# Design review: a minibinder against the molybdopterin synthase sulfur carrier subunit

Target, the molybdopterin synthase sulfur carrier subunit: MNKVIFFAQIRELIGTECIMLEASQLSVSCLIEQLSKRGDQWLLAFKESSVLCAVNQTLVDFNYIVQEGDEIAFFPPVTGG

Starting design, a 79-residue minibinder: SPPFLSKAHAKKLFGKPGHIGAKDFVGILKILQKHRTTKKQKEKLKKRALNHIKKAIETGDKIALKHAYKALALVEELQ

Modelled complex:
Amino acid sequence: MNKVIFFAQIRELIGTECIMLEASQLSVSCLIEQLSKRGDQWLLAFKESSVLCAVNQTLVDFNYIVQEGDEIAFFPPVTGG
Amino acid sequence: SPPFLSKAHAKKLFGKPGHIGAKDFVGILKILQKHRTTKKQKEKLKKRALNHIKKAIETGDKIALKHAYKALALVEELQ
Repeated sequence: MNKVIFFAQIRELIGTECIMLEASQLSVSCLIEQLSKRGDQWLLAFKESSVLCAVNQTLVDFNYIVQEGDEIAFFPPVTGG
Repeated sequence: SPPFLSKAHAKKLFGKPGHIGAKDFVGILKILQKHRTTKKQKEKLKKRALNHIKKAIETGDKIALKHAYKALALVEELQ
């Protein structure tokens, strides 16, 4: 079982800050694809955002394979202003 | 010692932003505690935290101010 946390505009588009799901053995890219299929706002969130992923607070590439119990965070770039 | 942000992650993280509030910035800075940053990267993050403080004072947003001060503290803790 995995906790997936969404930050900023990603959270605002999908309407929730976190979910629980089984993502073990999926790559991060496969997880993004699966989440995008949940609805139009989910697809928009991952399409319109330059998304970063952290697993257990460590930044990972989208080829990372999710492990059981991993906490996954999706967030946008922090620069600007 | 923790690893530096990869070139790919740094390019993405410091690329074209969405608008993020002070609370979300704190959350992202907590993730960054697991990494080393360059002096230049840390200076960019500090400037962002100071801008959040300035904006919160100008708008009188006490909740944003609380998060903005926490963000500055987290930036100063970065290695």

The site on the target combined a hydrophobic patch of strand residues (F7, L52, A54, A73, F75) with the C-terminal tail, P76 to G81. It was bordered by A8, Q9 and R11, by S50 and V51, and by the loop from Q57 to F62. The starting binder met this surface mainly with helices 1 and 2 and the loops that follow them, while helix 3 reached the tail.

All structures and binding outcomes described here were computed, and none was measured in an experiment. Each step introduced mutations into the parent, meaning the best binder design up to that point.

## 1. D24G+F25Y

Were the binder to take on D24G+F25Y, the predicted result would be a large loss of binding. In the parent, D24 on helix 2 formed a salt bridge with target R11 and a hydrogen bond to the backbone of target A8, while F25 rested against target V78. The variant could not be placed reliably on the target. Losing the aspartate's polar anchor was a plausible cause, although the tyrosine may also have contributed. The starting design remained the parent.

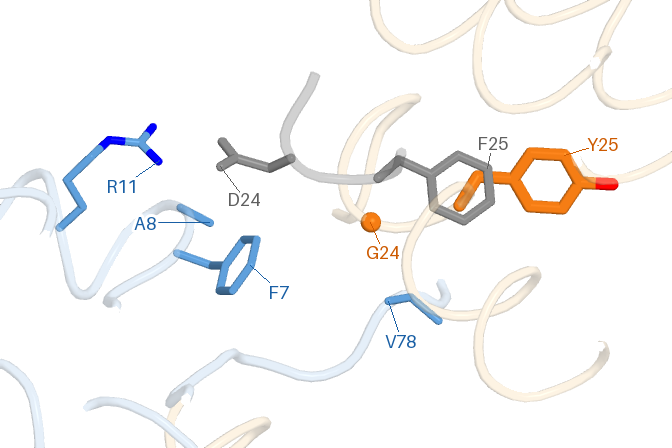
D24G+F25Y laid onto the parent's pose, with old side chains in gray, new ones in orange, and target F7, A8, R11 and V78 in blue. Throughout, dashed lines are the polar contacts of just the one model drawn; only those that persist from model to model count as bonds in the text.

## 2. I31V

With I31V, predicted binding came out weaker than for the parent. The isoleucine on helix 2 had reached target F7, A54, Q57 and F75. Valine, shorter by a methyl group, kept A54 and Q57 but lost both aromatic rings, suggesting that the extra length was needed to cover the hydrophobic patch. The mutation was dropped.

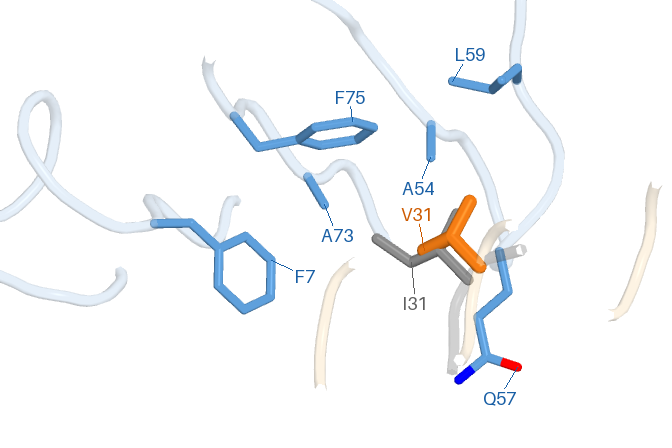
I31V beside target F7, A54, Q57 and F75.

## 3. K44L+R48E

The K44L+R48E variant was predicted to associate with the target more readily than the parent. Both positions lay on helix 3, and position 44 had no stable target contact before or after. R48 had hydrogen-bonded to the backbone of target V78 and G80; glutamate gave up those bonds and kept only the packing against target T79. Binder P17 also lost its contact with T79.

These losses did not explain the gain, and neither mutation could be credited alone. Both were carried forward in the new parent.

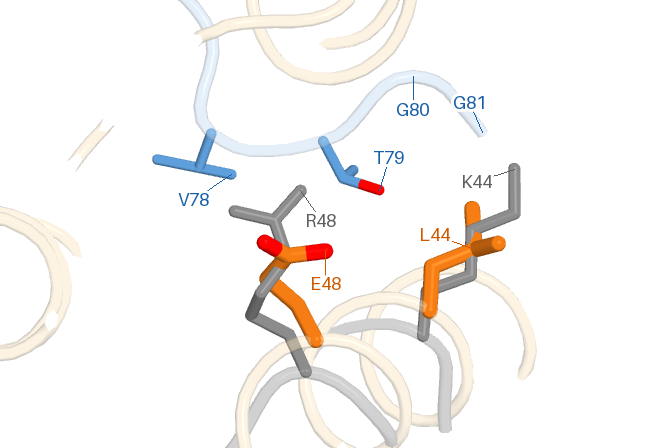
K44L+R48E with target tail residues V78, T79, G80 and G81.

## 4. L13I

Against the target, the L13I variant performed worse than the parent in the prediction. L13 on helix 1 had packed against target L52 and V78. Isoleucine kept the L52 contact and the backbone-to-backbone hydrogen bond with V78, but no longer packed against that valine. Branching closer to the backbone probably fitted this space less well, and the leucine was retained.

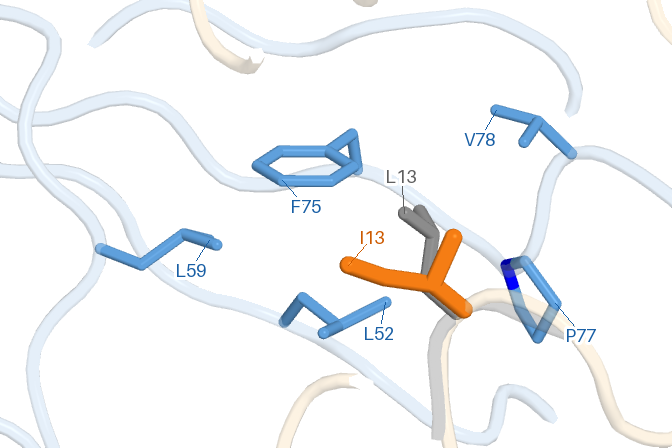
L13I among target L52, L59, F75, P77 and V78.

## 5. K16R+E48R

K16R+E48R led to a loss of predicted affinity. Binder loop position 16 only grazed target P77 and T79 with either side chain. Restoring arginine at binder position 48 exchanged packing against target T79 for a hydrogen bond to the backbone of target V78. The result agreed with step 3 in hinting that glutamate suited this position better, but the effect of K16R could not be separated out. Neither mutation was kept.

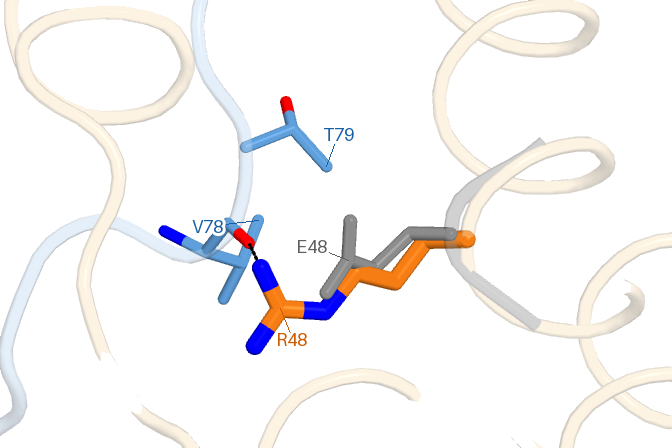
E48R next to target V78 and T79.

## 6. P17S

Introduced into the binder, P17S gave a greatly improved predicted affinity. In the loop between helices 1 and 2, proline had touched only target G80. Serine packed against target P77, hydrogen-bonded to its backbone, and made a backbone-to-backbone hydrogen bond with target T79. Binder F14 gained a backbone hydrogen bond to T79 as well, and binder E48 reached target V78. Meanwhile, binder I31 and H35 stopped packing against target A54 and L59, respectively.

Proline restricts the backbone and has no amide hydrogen to donate, so replacing it probably let the loop settle along the target's tail. This variant became the parent.

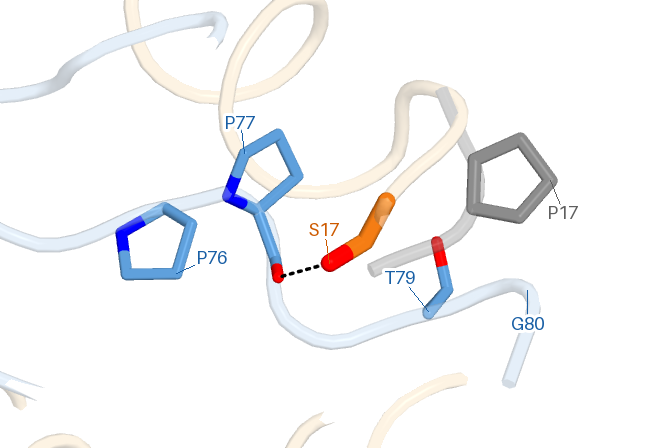
P17S alongside target P76, P77, T79 and G80.

## 7. A64S

Adding A64S to the binder produced essentially no change in predicted binding. Position 64 sat on helix 4, away from the interface, and neither residue made a lasting target contact, so the added hydroxyl had no evident partner there. The parent kept its alanine.

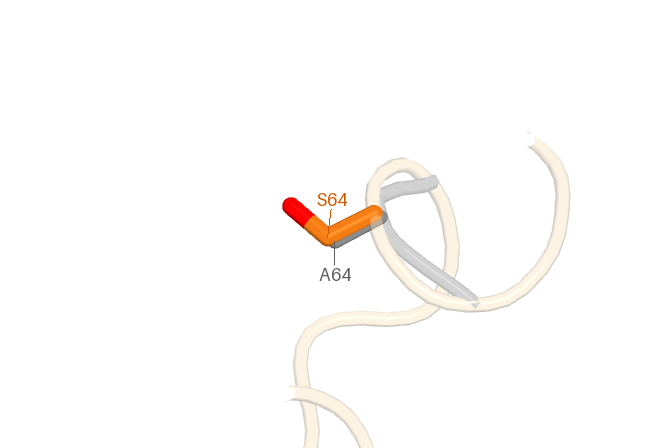
A64S, with no target residue near enough to be drawn.

## 8. G27P

With G27P, modelled binding was weaker than for the parent. The glycine had only brushed target F7, whereas proline packed against it. However, binder I28 and I31 both lost their own contact with that ring, and gains elsewhere with target Q9, A54 and P76 apparently did not compensate. A proline within helix 2 may have distorted the helix or crowded its neighbours away from F7. It was not kept.

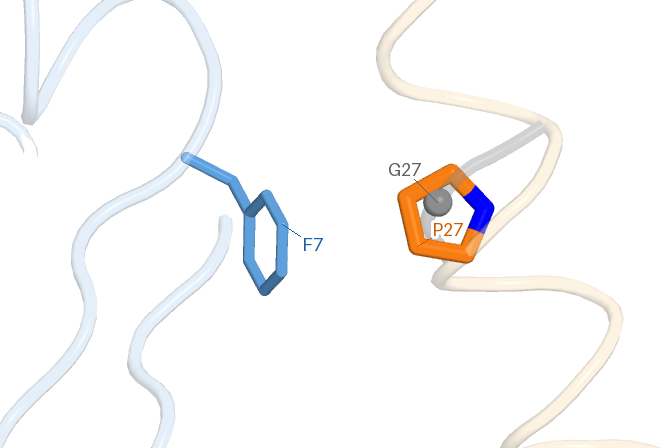
G27P beside target F7.

## 9. H19R

The H19R variant was expected to associate about as readily as the parent. This binder loop residue lay at the rim of the interface, where histidine skimmed target Q9 and G81 and arginine skimmed only Q9. The longer, charged side chain found no firm partner, and the parent was unchanged.

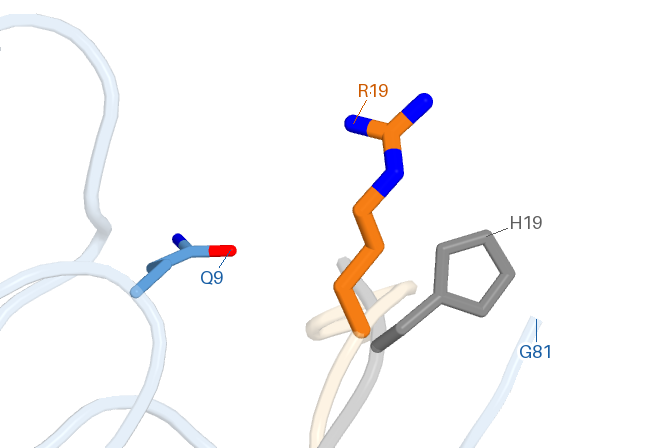
H19R near target Q9 and G81.

## 10. H9A+E48R

In the prediction, H9A+E48R performed far worse against the target than the parent. H9 on helix 1 had packed against target L59 and V60 and hydrogen-bonded to target D61 and the V60 backbone. Alanine left only glancing contact with target L52 and L59. Arginine at binder position 48 again bonded to the target V78 backbone and lost T79.

Removing the histidine's polar network was the likeliest main cause, although E48R had also been part of the setback in step 5. Both mutations were discarded.

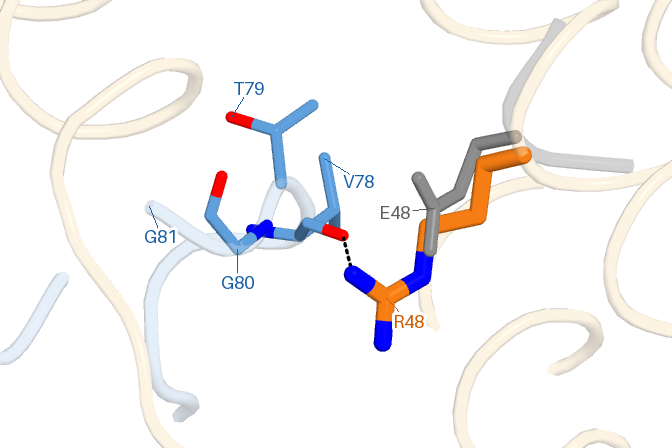
E48R with target V78, T79, G80 and G81.

## 11. L13M

L13M brought a large loss of predicted affinity. Methionine kept the leucine's contacts with target L52 and V78 and also reached target F75. Around it, binder F14, I28 and E48 lost packing against target T79, F7 and V78, respectively, while binder I31 and H35 regained target A54 and L59.

The longer side chain may have unsettled its neighbours, though this exchange did not readily account for so large a drop. Taken with step 4, it suggested a preference for leucine's particular shape, and L13 stayed.

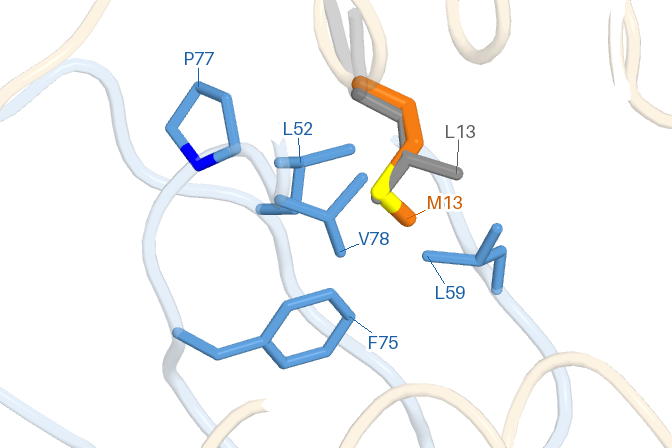
L13M among target L52, L59, F75, P77 and V78.

## 12. K12P+I28V

Introduced together, K12P+I28V severely compromised the computed affinity. K12 on helix 1 had hydrogen-bonded to the backbone of target V51 and lain against target L52; proline did neither. The binder shifted on the target, and its H9 lost hold of target V60 and D61, while its L32 moved against target L59 and F75.

Valine at binder position 28 still touched target F7, F75 and V78. Suspicion therefore fell more on the proline, which tends to disrupt helices, but neither mutation was tested alone. The parent stood.

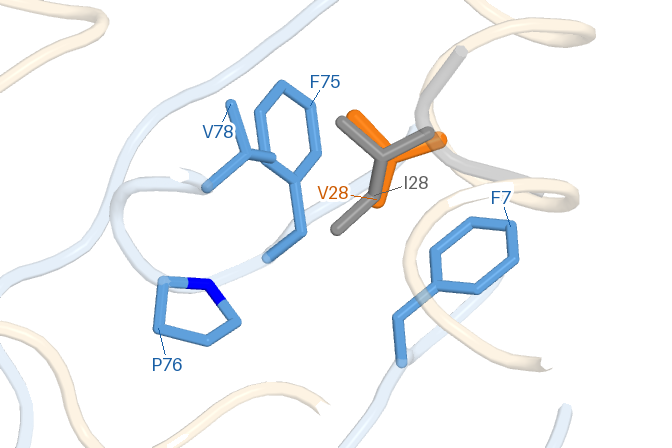
I28V facing target F7, F75, P76 and V78.

## 13. L5K+I28T

Were the binder to carry L5K+I28T, much weaker binding would be expected. Binder L5, in the N-terminal loop, had only grazed target L59, whereas I28 sat centrally against target F7, F75 and V78. No dependable bound arrangement emerged for the variant. Placing a hydroxyl among these nonpolar side chains was probably costly, though a role for the new lysine could not be excluded. The pair was dropped.

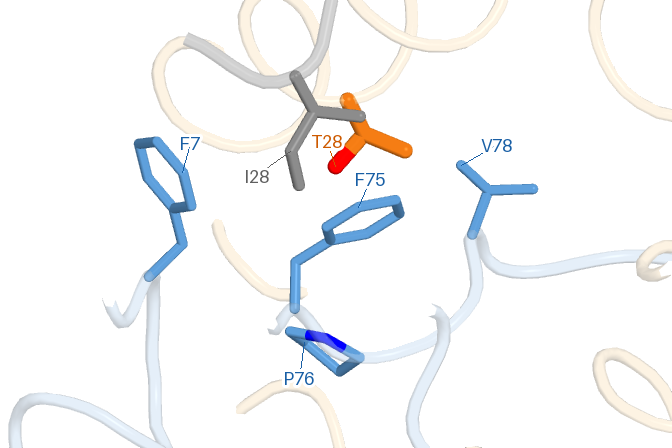
I28T with target F7, F75, P76 and V78.

## 14. F25I

With F25I, computed binding came out weaker than for the parent. Both side chains packed against target V78 from helix 2, but in the variant binder I28 lost target F7 while binder I31 gained target A54. The larger aromatic ring may have helped to position the helix, although the contacts gave no clear explanation. F25 was retained.

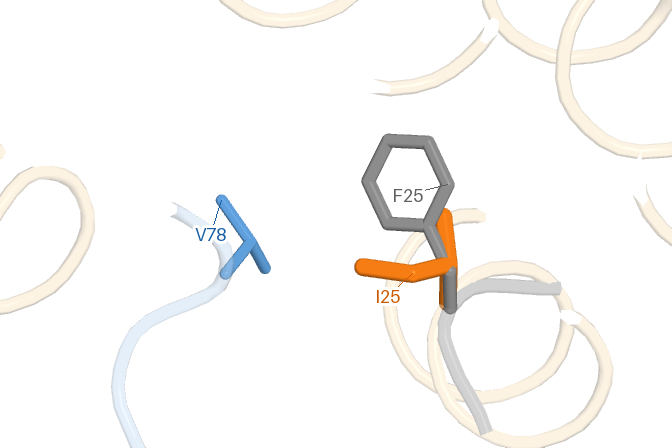
F25I next to target V78.

## 15. S17G

The S17G variant was predicted to associate more readily than the parent. Serine's contacts with target P77 and T79 disappeared, and the glycine backbone hydrogen-bonded to target Q9 instead. The backbone of binder H19 also bonded to Q9, and binder I20 packed against target P76.

The serine hydroxyl was thus dispensable. The progression from proline through serine to glycine suggested that backbone freedom mattered most here, with glycine letting the loop turn toward Q9. S17G was carried forward in the new parent.

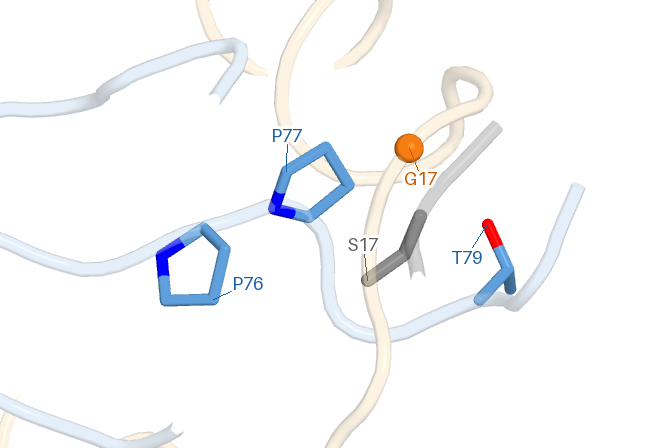
S17G alongside target P76, P77 and T79.

## 16. K12M+D24L

Against the target, K12M+D24L was modelled as performing far worse than the parent. Binder K12 had bonded to the target V51 backbone, and binder D24 to target R11 and the A8 backbone. Methionine and leucine are roughly similar in size to the residues they replaced but cannot make those polar interactions. That probably explained why no reliable complex emerged, though the share of each mutation was unknown. Neither was adopted.

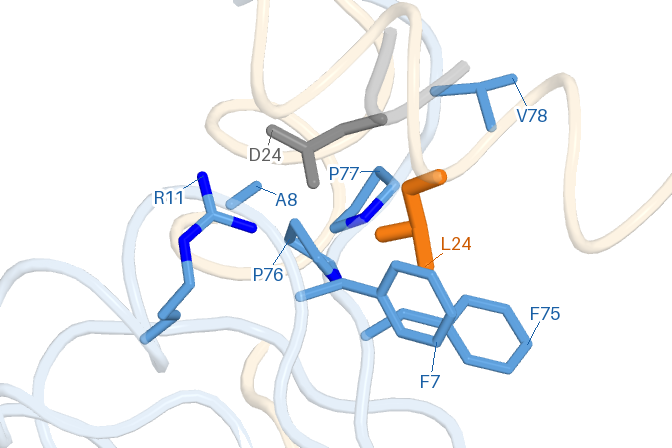
D24L laid onto the parent's pose, near target F7, A8, R11 and F75 to V78.

## 17. F14T+H35Y

F14T+H35Y resulted in a large fall in predicted affinity. In the parent, F14 on helix 1 packed against target V78 and bonded through its backbone to target T79. H35, in the loop after helix 2, lay against target T58 and hydrogen-bonded to the L59 backbone.

The variant's placement was too uncertain to assign contacts. Threonine may have offered too little hydrophobic surface, or tyrosine may have been unable to reproduce the histidine's bond. The parent was kept.

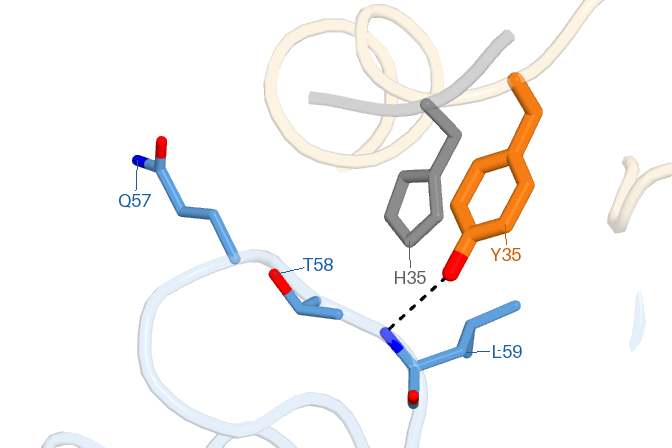
H35Y beside target Q57, T58 and L59.

## 18. F14K+K16R

Introduced into the binder, F14K+K16R sharply reduced the expected affinity. K16 had made only glancing contact with target S50, P77 and G81, and arginine preserved its charge. F14K was the more drastic change, replacing the ring beside target V78 with a charged chain. The variant had no well-defined binding position. Together with step 17, this pointed to a need for phenylalanine at position 14, although neither step isolated it. Both mutations were discarded.

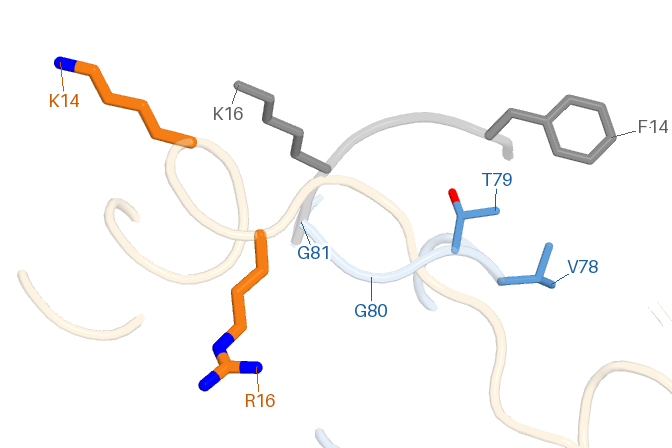
F14K+K16R laid onto the parent's pose, with target V78, T79, G80 and G81.

## The resulting design and what the target favored

The best design came from step 15. It differed from the start by P17G+K44L+R48E and was predicted to bind far better, with a confidently modelled interface.

Final design: SPPFLSKAHAKKLFGKGGHIGAKDFVGILKILQKHRTTKKQKELLKKEALNHIKKAIETGDKIALKHAYKALALVEELQ

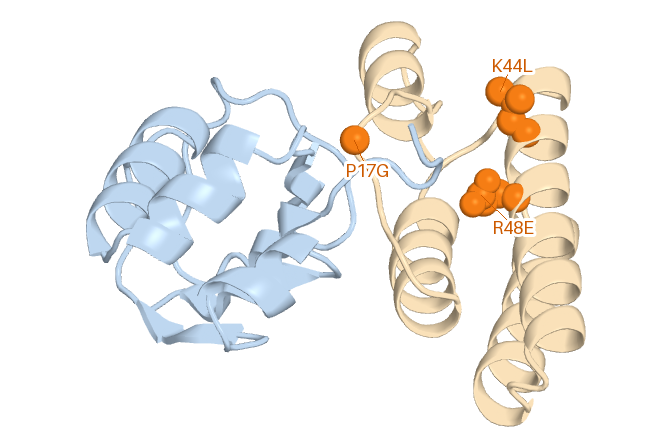
The whole final complex, with the target in pale blue, the binder in pale orange, and the side chains that differ from the start as orange spheres.

The predictions favored a closely fitted hydrophobic centre, with binder L13, F14, I20, F25 and I28 gathered around target V78, and binder I28 and I31 covering target F7 and F75. Single mutations supported leucine at 13, phenylalanine at 25 and isoleucine at 31, where even other hydrophobic residues fared worse.

Around that centre, they favored polar side chains with specific partners: binder H9 with target V60 and D61, K12 with target V51, D24 with target A8 and R11, and H35 with the target L59 backbone. The evidence for these, as for F14 and I28, came only from paired mutations. The same caution applied to the preference for leucine at binder position 44 with glutamate at 48.

The clearest predicted gains came from a small, flexible residue at binder position 17, with glycine the best of those tried, while positions 19 and 64 each tolerated the one substitution tested. The predictions argued against proline in the interface helices or at position 17, against polar or charged residues in the hydrophobic centre, and against stripping the hydrogen-bonding side chains from its edge.